Biochemist: Which surface does the nanobody cover on our target, a DUF1292 domain-containing protein from Bacillota?

Target: MDDKFKVVDENNLEHDAEVITAFTYKNKDYLVYSVDSDEENSNILVSRLVKDGEGYDIIEDIEDNDERQEVQNAVKEILSSIE

Starting nanobody: QVQLQESGGGLVQPGGSLRLSCAASGSIRSIIMMGWYRQTPGNQRELVATISFTGTTNYADSLKGRFTISRENAENTVYLQMNSLKPEDTAIYYCKYLVITSSRSVGAYWGQGTQVTVSS

In silico complex, binder last:
């Protein structure tokens, strides 16, 4: 799979990213990816994928603590099943 | 531009089966995830099933065992096999794709929906 893409965040800033996986949880889409990574920093990020007020797809930070914990648990489960 | 085409809906008796199909076309570089949702009047659209490009599936808890999502890699097509259908399954079923477009943007796209009616 060609997994590289450009993503636009809530502040309308573009980032270079690599998709790791995606999933839907409680009717919300989540993208698991790395952004602007180098060979020594392999940070896995997860964000909600939503439409902005103009209908464009953007990533949105998960600010609710309960949602973030549930989503992180789901990511951990998904990533361990891929290995 | 990405376009989705659903098919396979219709009228079926309780206990019957249907297979929904959704084919994607247009400027697609990669497909990240495909899914099926359904909606009844006056309610939110609810998840039925998803399948990621890694093969990971996710089902709404109440539907697991009766419905099966699958994909045809070579044809950018997702399927929903619906068995043991009940009147409660009557809804408009929508497919949804999450893709990387040819311009390397990520996007979510919906089909127009296909009606499934389960009635005696």
């Amino acid at each position: 799979m060609d997994d590289k893409f450009k993503v636009v965040d809530e502040n309308n800033l573009e980032h270079d990213a690599e998709v790791i996986t995606a999933f839907t949880y409680k009717n919300k889409d989540y993208l698991v990816y790395s952004v602007d990574s180098d060979e020594e920093n392999s940070n896995i990020l997860v964000s909600r994928l939503v439409k902005d007020g103009e209908g464009y797809d953007i990533i949105e930070d998960i600010e609710d603590n309960d949602e973030r914990q549930e989503v992180q648990n789901a990511v951990k489960e998904i990533l361990s099943s891929i290995e | 531009q990405v376009q989705l085409q659903e098919s396979g809906g219709g009228l079926v008796q309780p206990g019957g089966s249907l297979r929904l199909s959704c084919a994607a076309s247009g400027s697609i570089r990669s497909i990240i995830m495909m899914g099926w949702y359904r909606q009844t009047p006056g309610n939110q659209r609810e998840l039925v099933a998803t399948i990621s490009f890694t093969g990971t599936t996710n089902y709404a808890d109440s539907l697991k065992g009766r419905f099966t999502i699958s994909r045809e890699n070579a044809e950018n097509t997702v399927y929903l096999q619906m068995n043991s259908l009940k009147p409660e399954d009557t809804a408009i079923y929508y497919c949804k794709y999450l893709v990387i477009t040819s311009s390397r943007s990520v996007g979510a796209y919906w089909g127009q929906g296909t009606q499934v009616t389960v009635s005696s």

Structural biologist: Mainly β-strands bearing hydrophobic side chains, plus the acidic N-terminus and a spot on the C-terminal helix. Every structure and binding outcome here is computed, not measured. Numbering is sequential along each chain, without an antibody scheme. Changes are always in the nanobody, and the baseline is the best design so far.

Biochemist: In CDR3, Val106 packs against target Phe5 and Leu49. Does p.Val106Ser make the nanobody less effective?

Structural biologist: Yes, predicted binding is far weaker, with no reliable pose. A small polar serine probably leaves those hydrophobic side chains poorly covered.

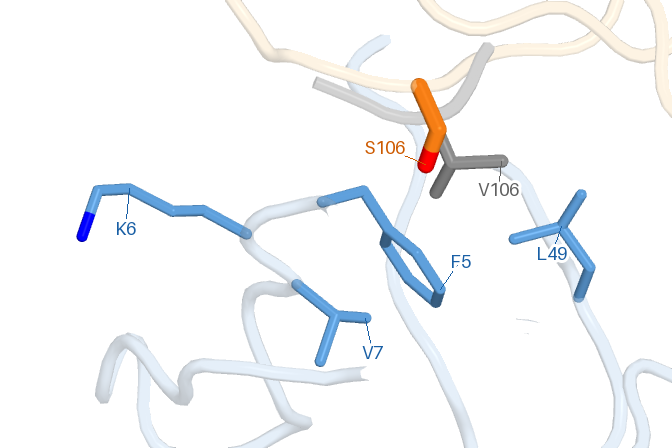
p.Val106Ser overlaid on the baseline pose near target Phe5 and Leu49, with the old side chain gray, the new orange and target residues blue. Only one of the repeated predictions is pictured each time, with dashes for its possible hydrogen bonds; only those that persist from model to model count as bonds in the text.

Biochemist: In CDR2, Ser52 grazes target Thr21 and Ala22, while Phe53 rests on target Met1, Ile20 and Thr21. Would p.Ser52Lys with p.Phe53Tyr lose grip?

Structural biologist: Yes, the predicted grip loosens sharply, leaving no convincing pose. Lysine may crowd the strand, but tyrosine's added hydroxyl could also matter.

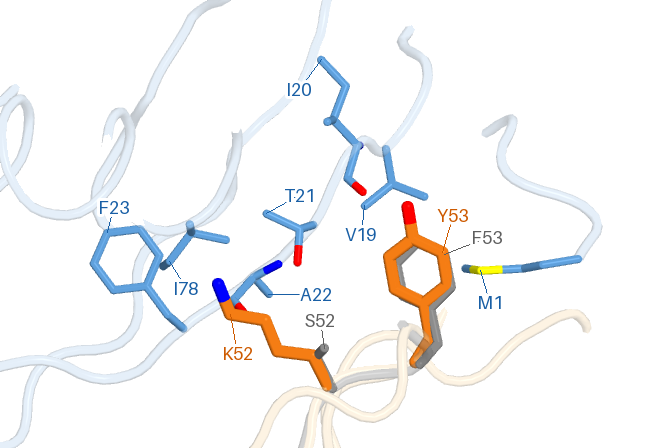
p.Ser52Lys and p.Phe53Tyr overlaid on the baseline pose near target Ile20, Thr21 and Ala22.

Biochemist: CDR3's Ile100 contacts target Asp3, Phe5 and Val19. Which binds more tightly, p.Ile100Leu or the baseline?

Structural biologist: The baseline is predicted to, and the mutant's placement is uncertain. Both residues are hydrophobic and equally large, so isoleucine's β-branched shape probably matters.

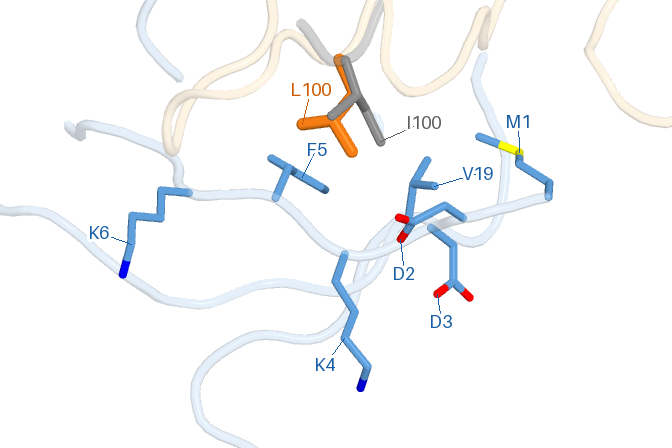
p.Ile100Leu overlaid on the baseline pose near target Asp3, Phe5 and Val19.

Biochemist: In CDR3, Arg104 forms a salt bridge with target Asp2 and hydrogen-bonds to the target backbone at Lys4 and Lys6. Val106 covers target Phe5 and Leu49; Gly107 brushes target Asp57. Would p.Arg104Asp, p.Val106Met and p.Gly107His together leave binding unaffected?

Structural biologist: No, predicted binding drops, with no dependable pose. The acidic N-terminus may repel aspartate, though the larger residues could contribute.

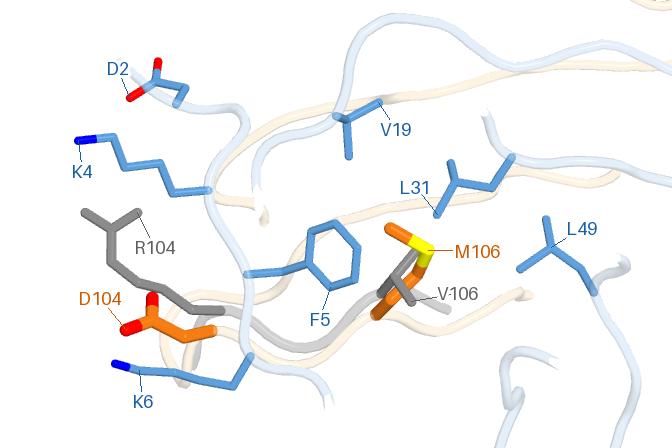
p.Arg104Asp and p.Val106Met near target Asp2, Phe5 and Leu49.

Biochemist: Ser52 skims target Thr21 and Ala22, and CDR3's Leu98 packs against target Leu49. Is p.Ser52Gly with p.Leu98Ala an improvement?

Structural biologist: No, it is a large predicted step backward, and the pose is unresolved. Alanine may leave a cavity, or glycine may loosen CDR2.

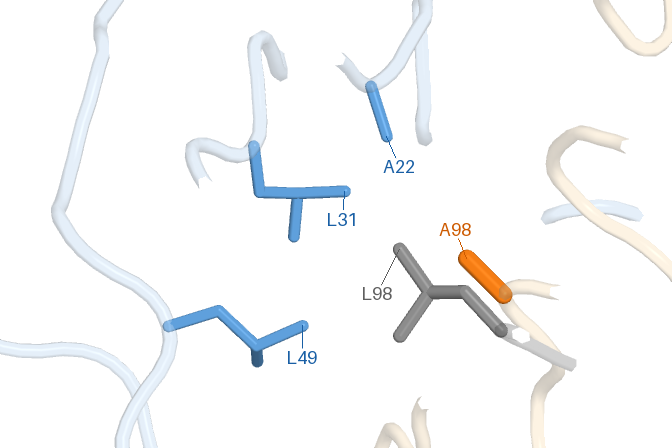
p.Leu98Ala near target Ala22, Leu31 and Leu49.

Biochemist: Phe53 lies against target Met1, Ile20 and Thr21, and Val106 against target Phe5 and Leu49. Does p.Phe53Met with p.Val106Gln help, or is it a liability?

Structural biologist: It is a major predicted liability, without a trustworthy pose. Glutamine, like serine, may be too polar at 106, though methionine's role isn't isolated.

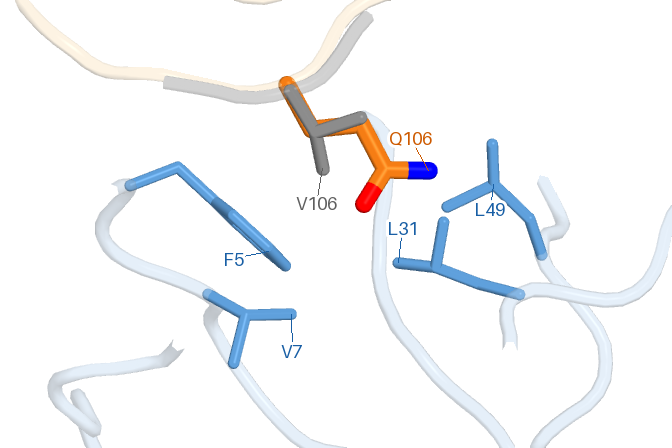
p.Val106Gln overlaid on the baseline pose near target Phe5 and Leu49.

Biochemist: CDR1's Ile32 packs against target Val19 and Leu31, Ser52 grazes target Thr21 and Ala22, and CDR3's Ser105 has no steady partner. Do p.Ile32Gln, p.Ser52Arg and p.Ser105Asp together reduce effectiveness?

Structural biologist: Yes, greatly, in the prediction, and no clear pose emerges. Lost hydrophobic packing, crowding at 52 and added negative charge are all plausible causes.

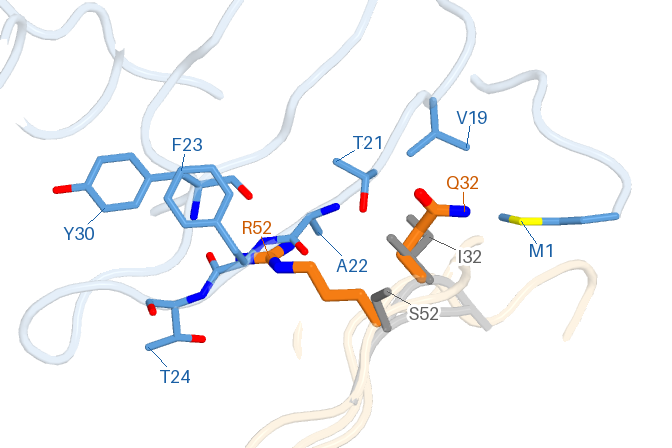
p.Ile32Gln and p.Ser52Arg overlaid on the baseline pose near target Val19, Thr21 and Ala22.

Biochemist: CDR1's Ile31 just reaches target Met1, Ile100 contacts target Asp3, Phe5 and Val19, and Arg104 holds target Asp2 and nearby backbone. Would p.Ile31Phe, p.Ile100Met and p.Arg104Tyr together lose grip?

Structural biologist: Yes, the modelled grip is much looser and the placement unreliable. Losing isoleucine's shape at 100 again is one suspect among the three.

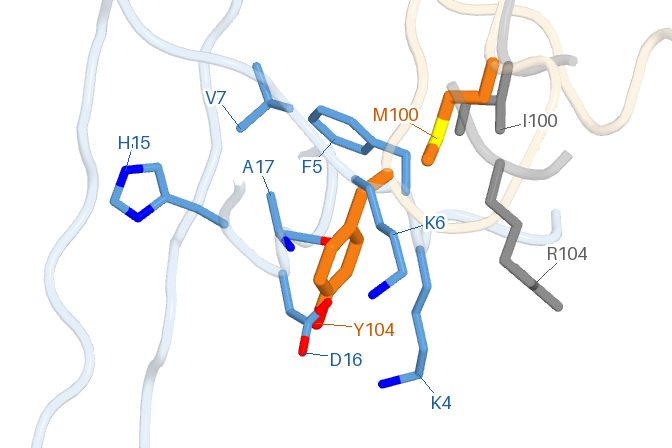
p.Ile100Met and p.Arg104Tyr overlaid on the baseline pose near target Lys4, Phe5 and Lys6.

Biochemist: CDR2's Thr54 touches Ile82 on the target helix, and Ser105 has no lasting contact. Which binds more tightly, p.Thr54Tyr with p.Ser105Arg, or the baseline?

Structural biologist: The mutant is predicted to, and becomes the baseline. Tyr54 keeps target Ile82, while Arg105 forms a salt bridge with target Glu14. Ser30 loses target Met1, and Phe53 loses target Ile20 and Thr21. The broader ring or the new charge pair could explain the gain.

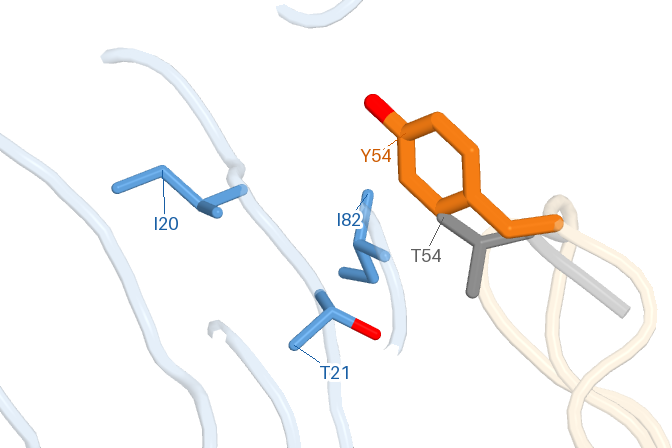
p.Thr54Tyr near target Ile20, Thr21 and Ile82.

Biochemist: Leu98 packs against target Leu49. Would p.Leu98Ile leave binding unaffected?

Structural biologist: No, predicted binding rises, and we keep the change. Ile98 reaches target Ala22 and Asp29 as well as Leu49, and Ser30 regains target Met1. Branching closer to the backbone probably fills this space better.

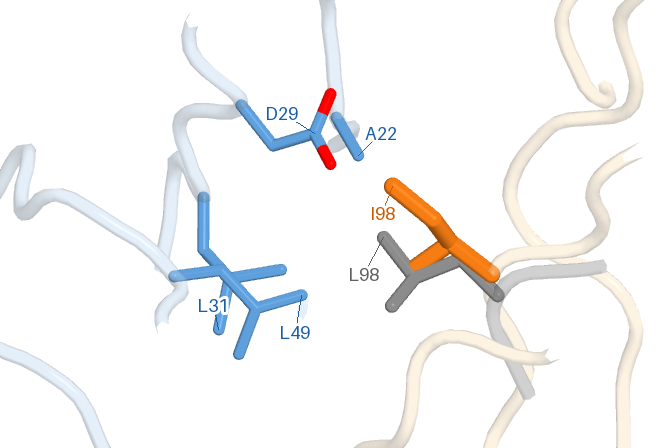
p.Leu98Ile near target Ala22, Asp29 and Leu49.

Biochemist: Phe53 now packs only against target Met1. Is p.Phe53Asn an improvement?

Structural biologist: Yes, a predicted improvement, and the new baseline. Asn53 hydrogen-bonds to the target's Ile20 backbone and to Thr21, which it also packs against. Tyr54 gains target Ile20 and Thr21, and Arg104 gains target Phe5, although Arg29 and Ser30 lose contacts with the target's N-terminus. A compact amide apparently suits the strand's polar groups and makes room for Tyr54.

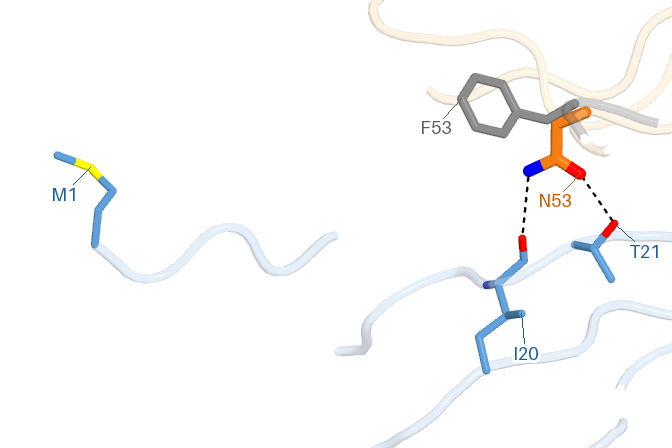
p.Phe53Asn near target Met1, Ile20 and Thr21.

Biochemist: Ile32 now covers target Val19, Thr21 and Ala22; Ile98 contacts target Ala22, Asp29 and Leu49; Arg104 touches target Phe5 and the Lys4 and Lys6 backbone. Do p.Ile32Asn, p.Ile98Leu and p.Arg104Ile together help or hurt?

Structural biologist: They hurt predicted binding badly, leaving no credible pose. Leucine reverses an earlier gain, and asparagine probably sacrifices hydrophobic packing, but their shares are unknown.

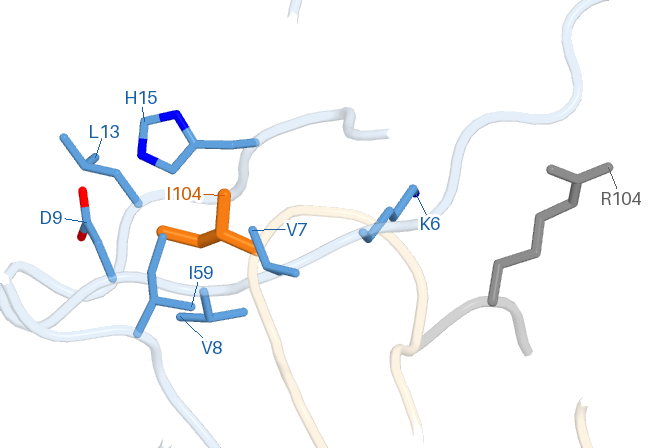
p.Arg104Ile overlaid on the baseline pose near target Lys6 and Val7.

Biochemist: Ser52 still grazes target Thr21 and Ala22, and Arg104 lies along target Lys4 to Lys6. Does p.Ser52Asn with p.Arg104Gly make the nanobody less effective?

Structural biologist: No, it is predicted to be about equally effective, so the baseline stays. Asn52 hydrogen-bonds to target Thr21, and Tyr54 to the target's Ile20 backbone. Gly104 retains only the backbone-to-backbone bond with target Lys6. Either arginine contributes little, or the gains offset its loss.

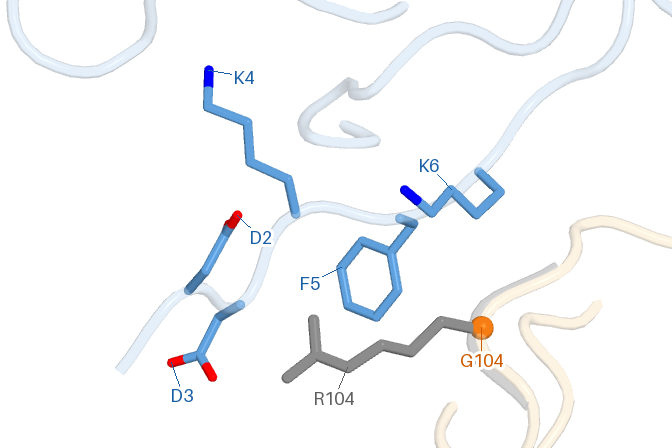
p.Arg104Gly near target Lys4, Phe5 and Lys6.

Biochemist: Would p.Arg104Trp alone lose grip, given arginine's contacts with target Lys4, Phe5 and Lys6?

Structural biologist: No, the predicted grip stays about the same, and we retain arginine. Trp104 packs against target Lys4 and preserves the backbone bond to target Lys6. That bond needs no particular side chain, which may explain the tolerance.

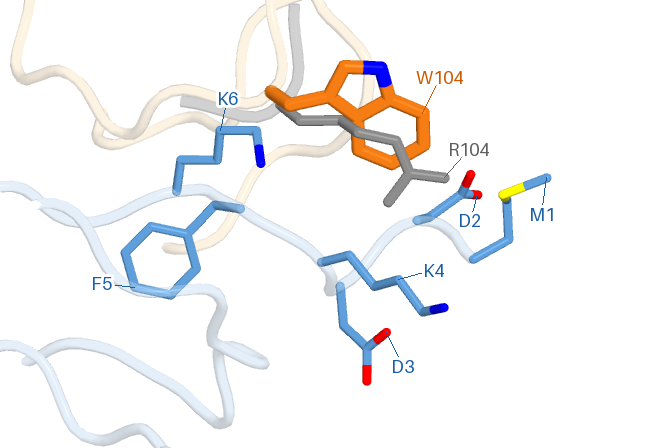
p.Arg104Trp near target Lys4, Phe5 and Lys6.

Biochemist: Tyr54 covers target Ile20, Thr21 and Ile82, and Arg104 still touches target Lys4 to Lys6. Which binds more tightly, p.Tyr54Leu with p.Arg104Gly, or the baseline?

Structural biologist: Neither; they look equivalent in the prediction, so the baseline stands. Leu54 keeps target Thr21 and Ile82, Gly104 keeps the backbone bond to target Lys6, and Asn58 bonds to the target's Thr24 backbone. Hydrophobic bulk at 54 seems sufficient without a ring.

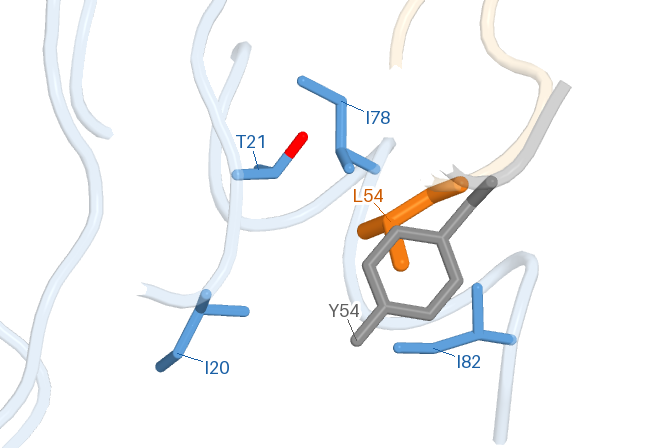
p.Tyr54Leu near target Ile20, Thr21 and Ile82.

Biochemist: In CDR1, Arg29 now rests on target Phe5 and Ser30 has no steady partner. Val106 contacts target Val7, Leu31 and Leu49. Would p.Arg29Ser, p.Ser30Arg and p.Val106Pro together leave binding unaffected?

Structural biologist: No, predicted binding rises, and all three are kept. Ser29 and Arg30 engage target Asp3, by hydrogen bond and salt bridge respectively, and Arg30 also bonds to the target's Val19 backbone. Pro106 packs against target Phe5 and Leu31. Arg104 trades target Phe5 and Lys6 for the Asp2 backbone, and Arg105 loses target Glu14. Better-placed charge or a stiffer, still nonpolar CDR3 might help, but neither is isolated.

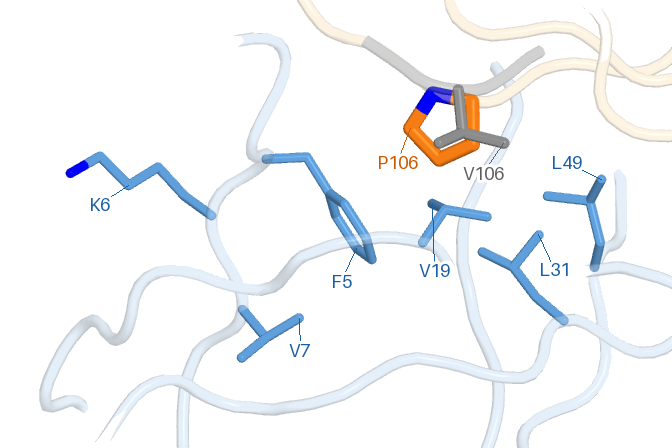
p.Val106Pro near target Phe5, Leu31 and Leu49.

Biochemist: Which design is best overall?

Structural biologist: That one, which has a confidently modelled interface and is predicted to bind far better than the start. It carries p.Arg29Ser, p.Ser30Arg, p.Phe53Asn, p.Thr54Tyr, p.Leu98Ile, p.Ser105Arg and p.Val106Pro.

Final nanobody: QVQLQESGGGLVQPGGSLRLSCAASGSISRIIMMGWYRQTPGNQRELVATISNYGTTNYADSLKGRFTISRENAENTVYLQMNSLKPEDTAIYYCKYIVITSSRRPGAYWGQGTQVTVSS

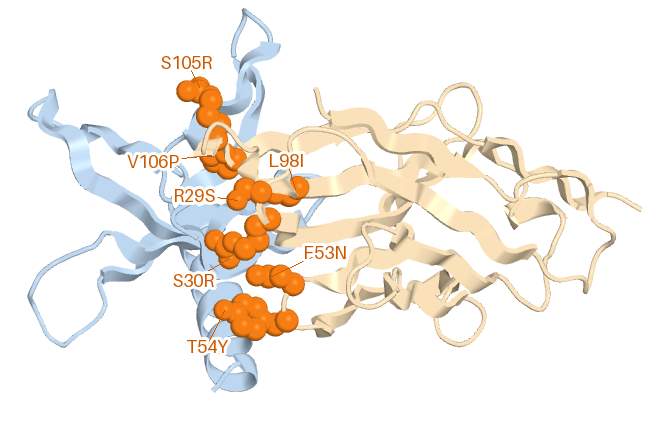
The whole final complex, with the target pale blue, the nanobody pale orange and side chains that differ from the start as orange spheres.

Biochemist: What does this target want from a binder?

Structural biologist: The predictions favor closely fitted hydrophobic residues over its strands: isoleucine at nanobody positions 32, 98 and 100, and proline or valine at 106. They favor asparagine at 53 for target Ile20 and Thr21, and tyrosine or leucine at 54 for target Ile82. Ser29 and Arg30 suit target Asp3, though they only appear together with Pro106.

Met33, Tyr37, Lys96 and Ala108 are never varied but hold modelled contacts, including Lys96's salt bridge with target Asp29. Position 104 accepts arginine, tryptophan or glycine in the later designs.

The clearest things to avoid are serine at 106 and leucine at 98 or 100. Polar residues at 32, long basic ones at 52 and added acids in CDR3 also look unfavorable, but only on evidence from combined changes.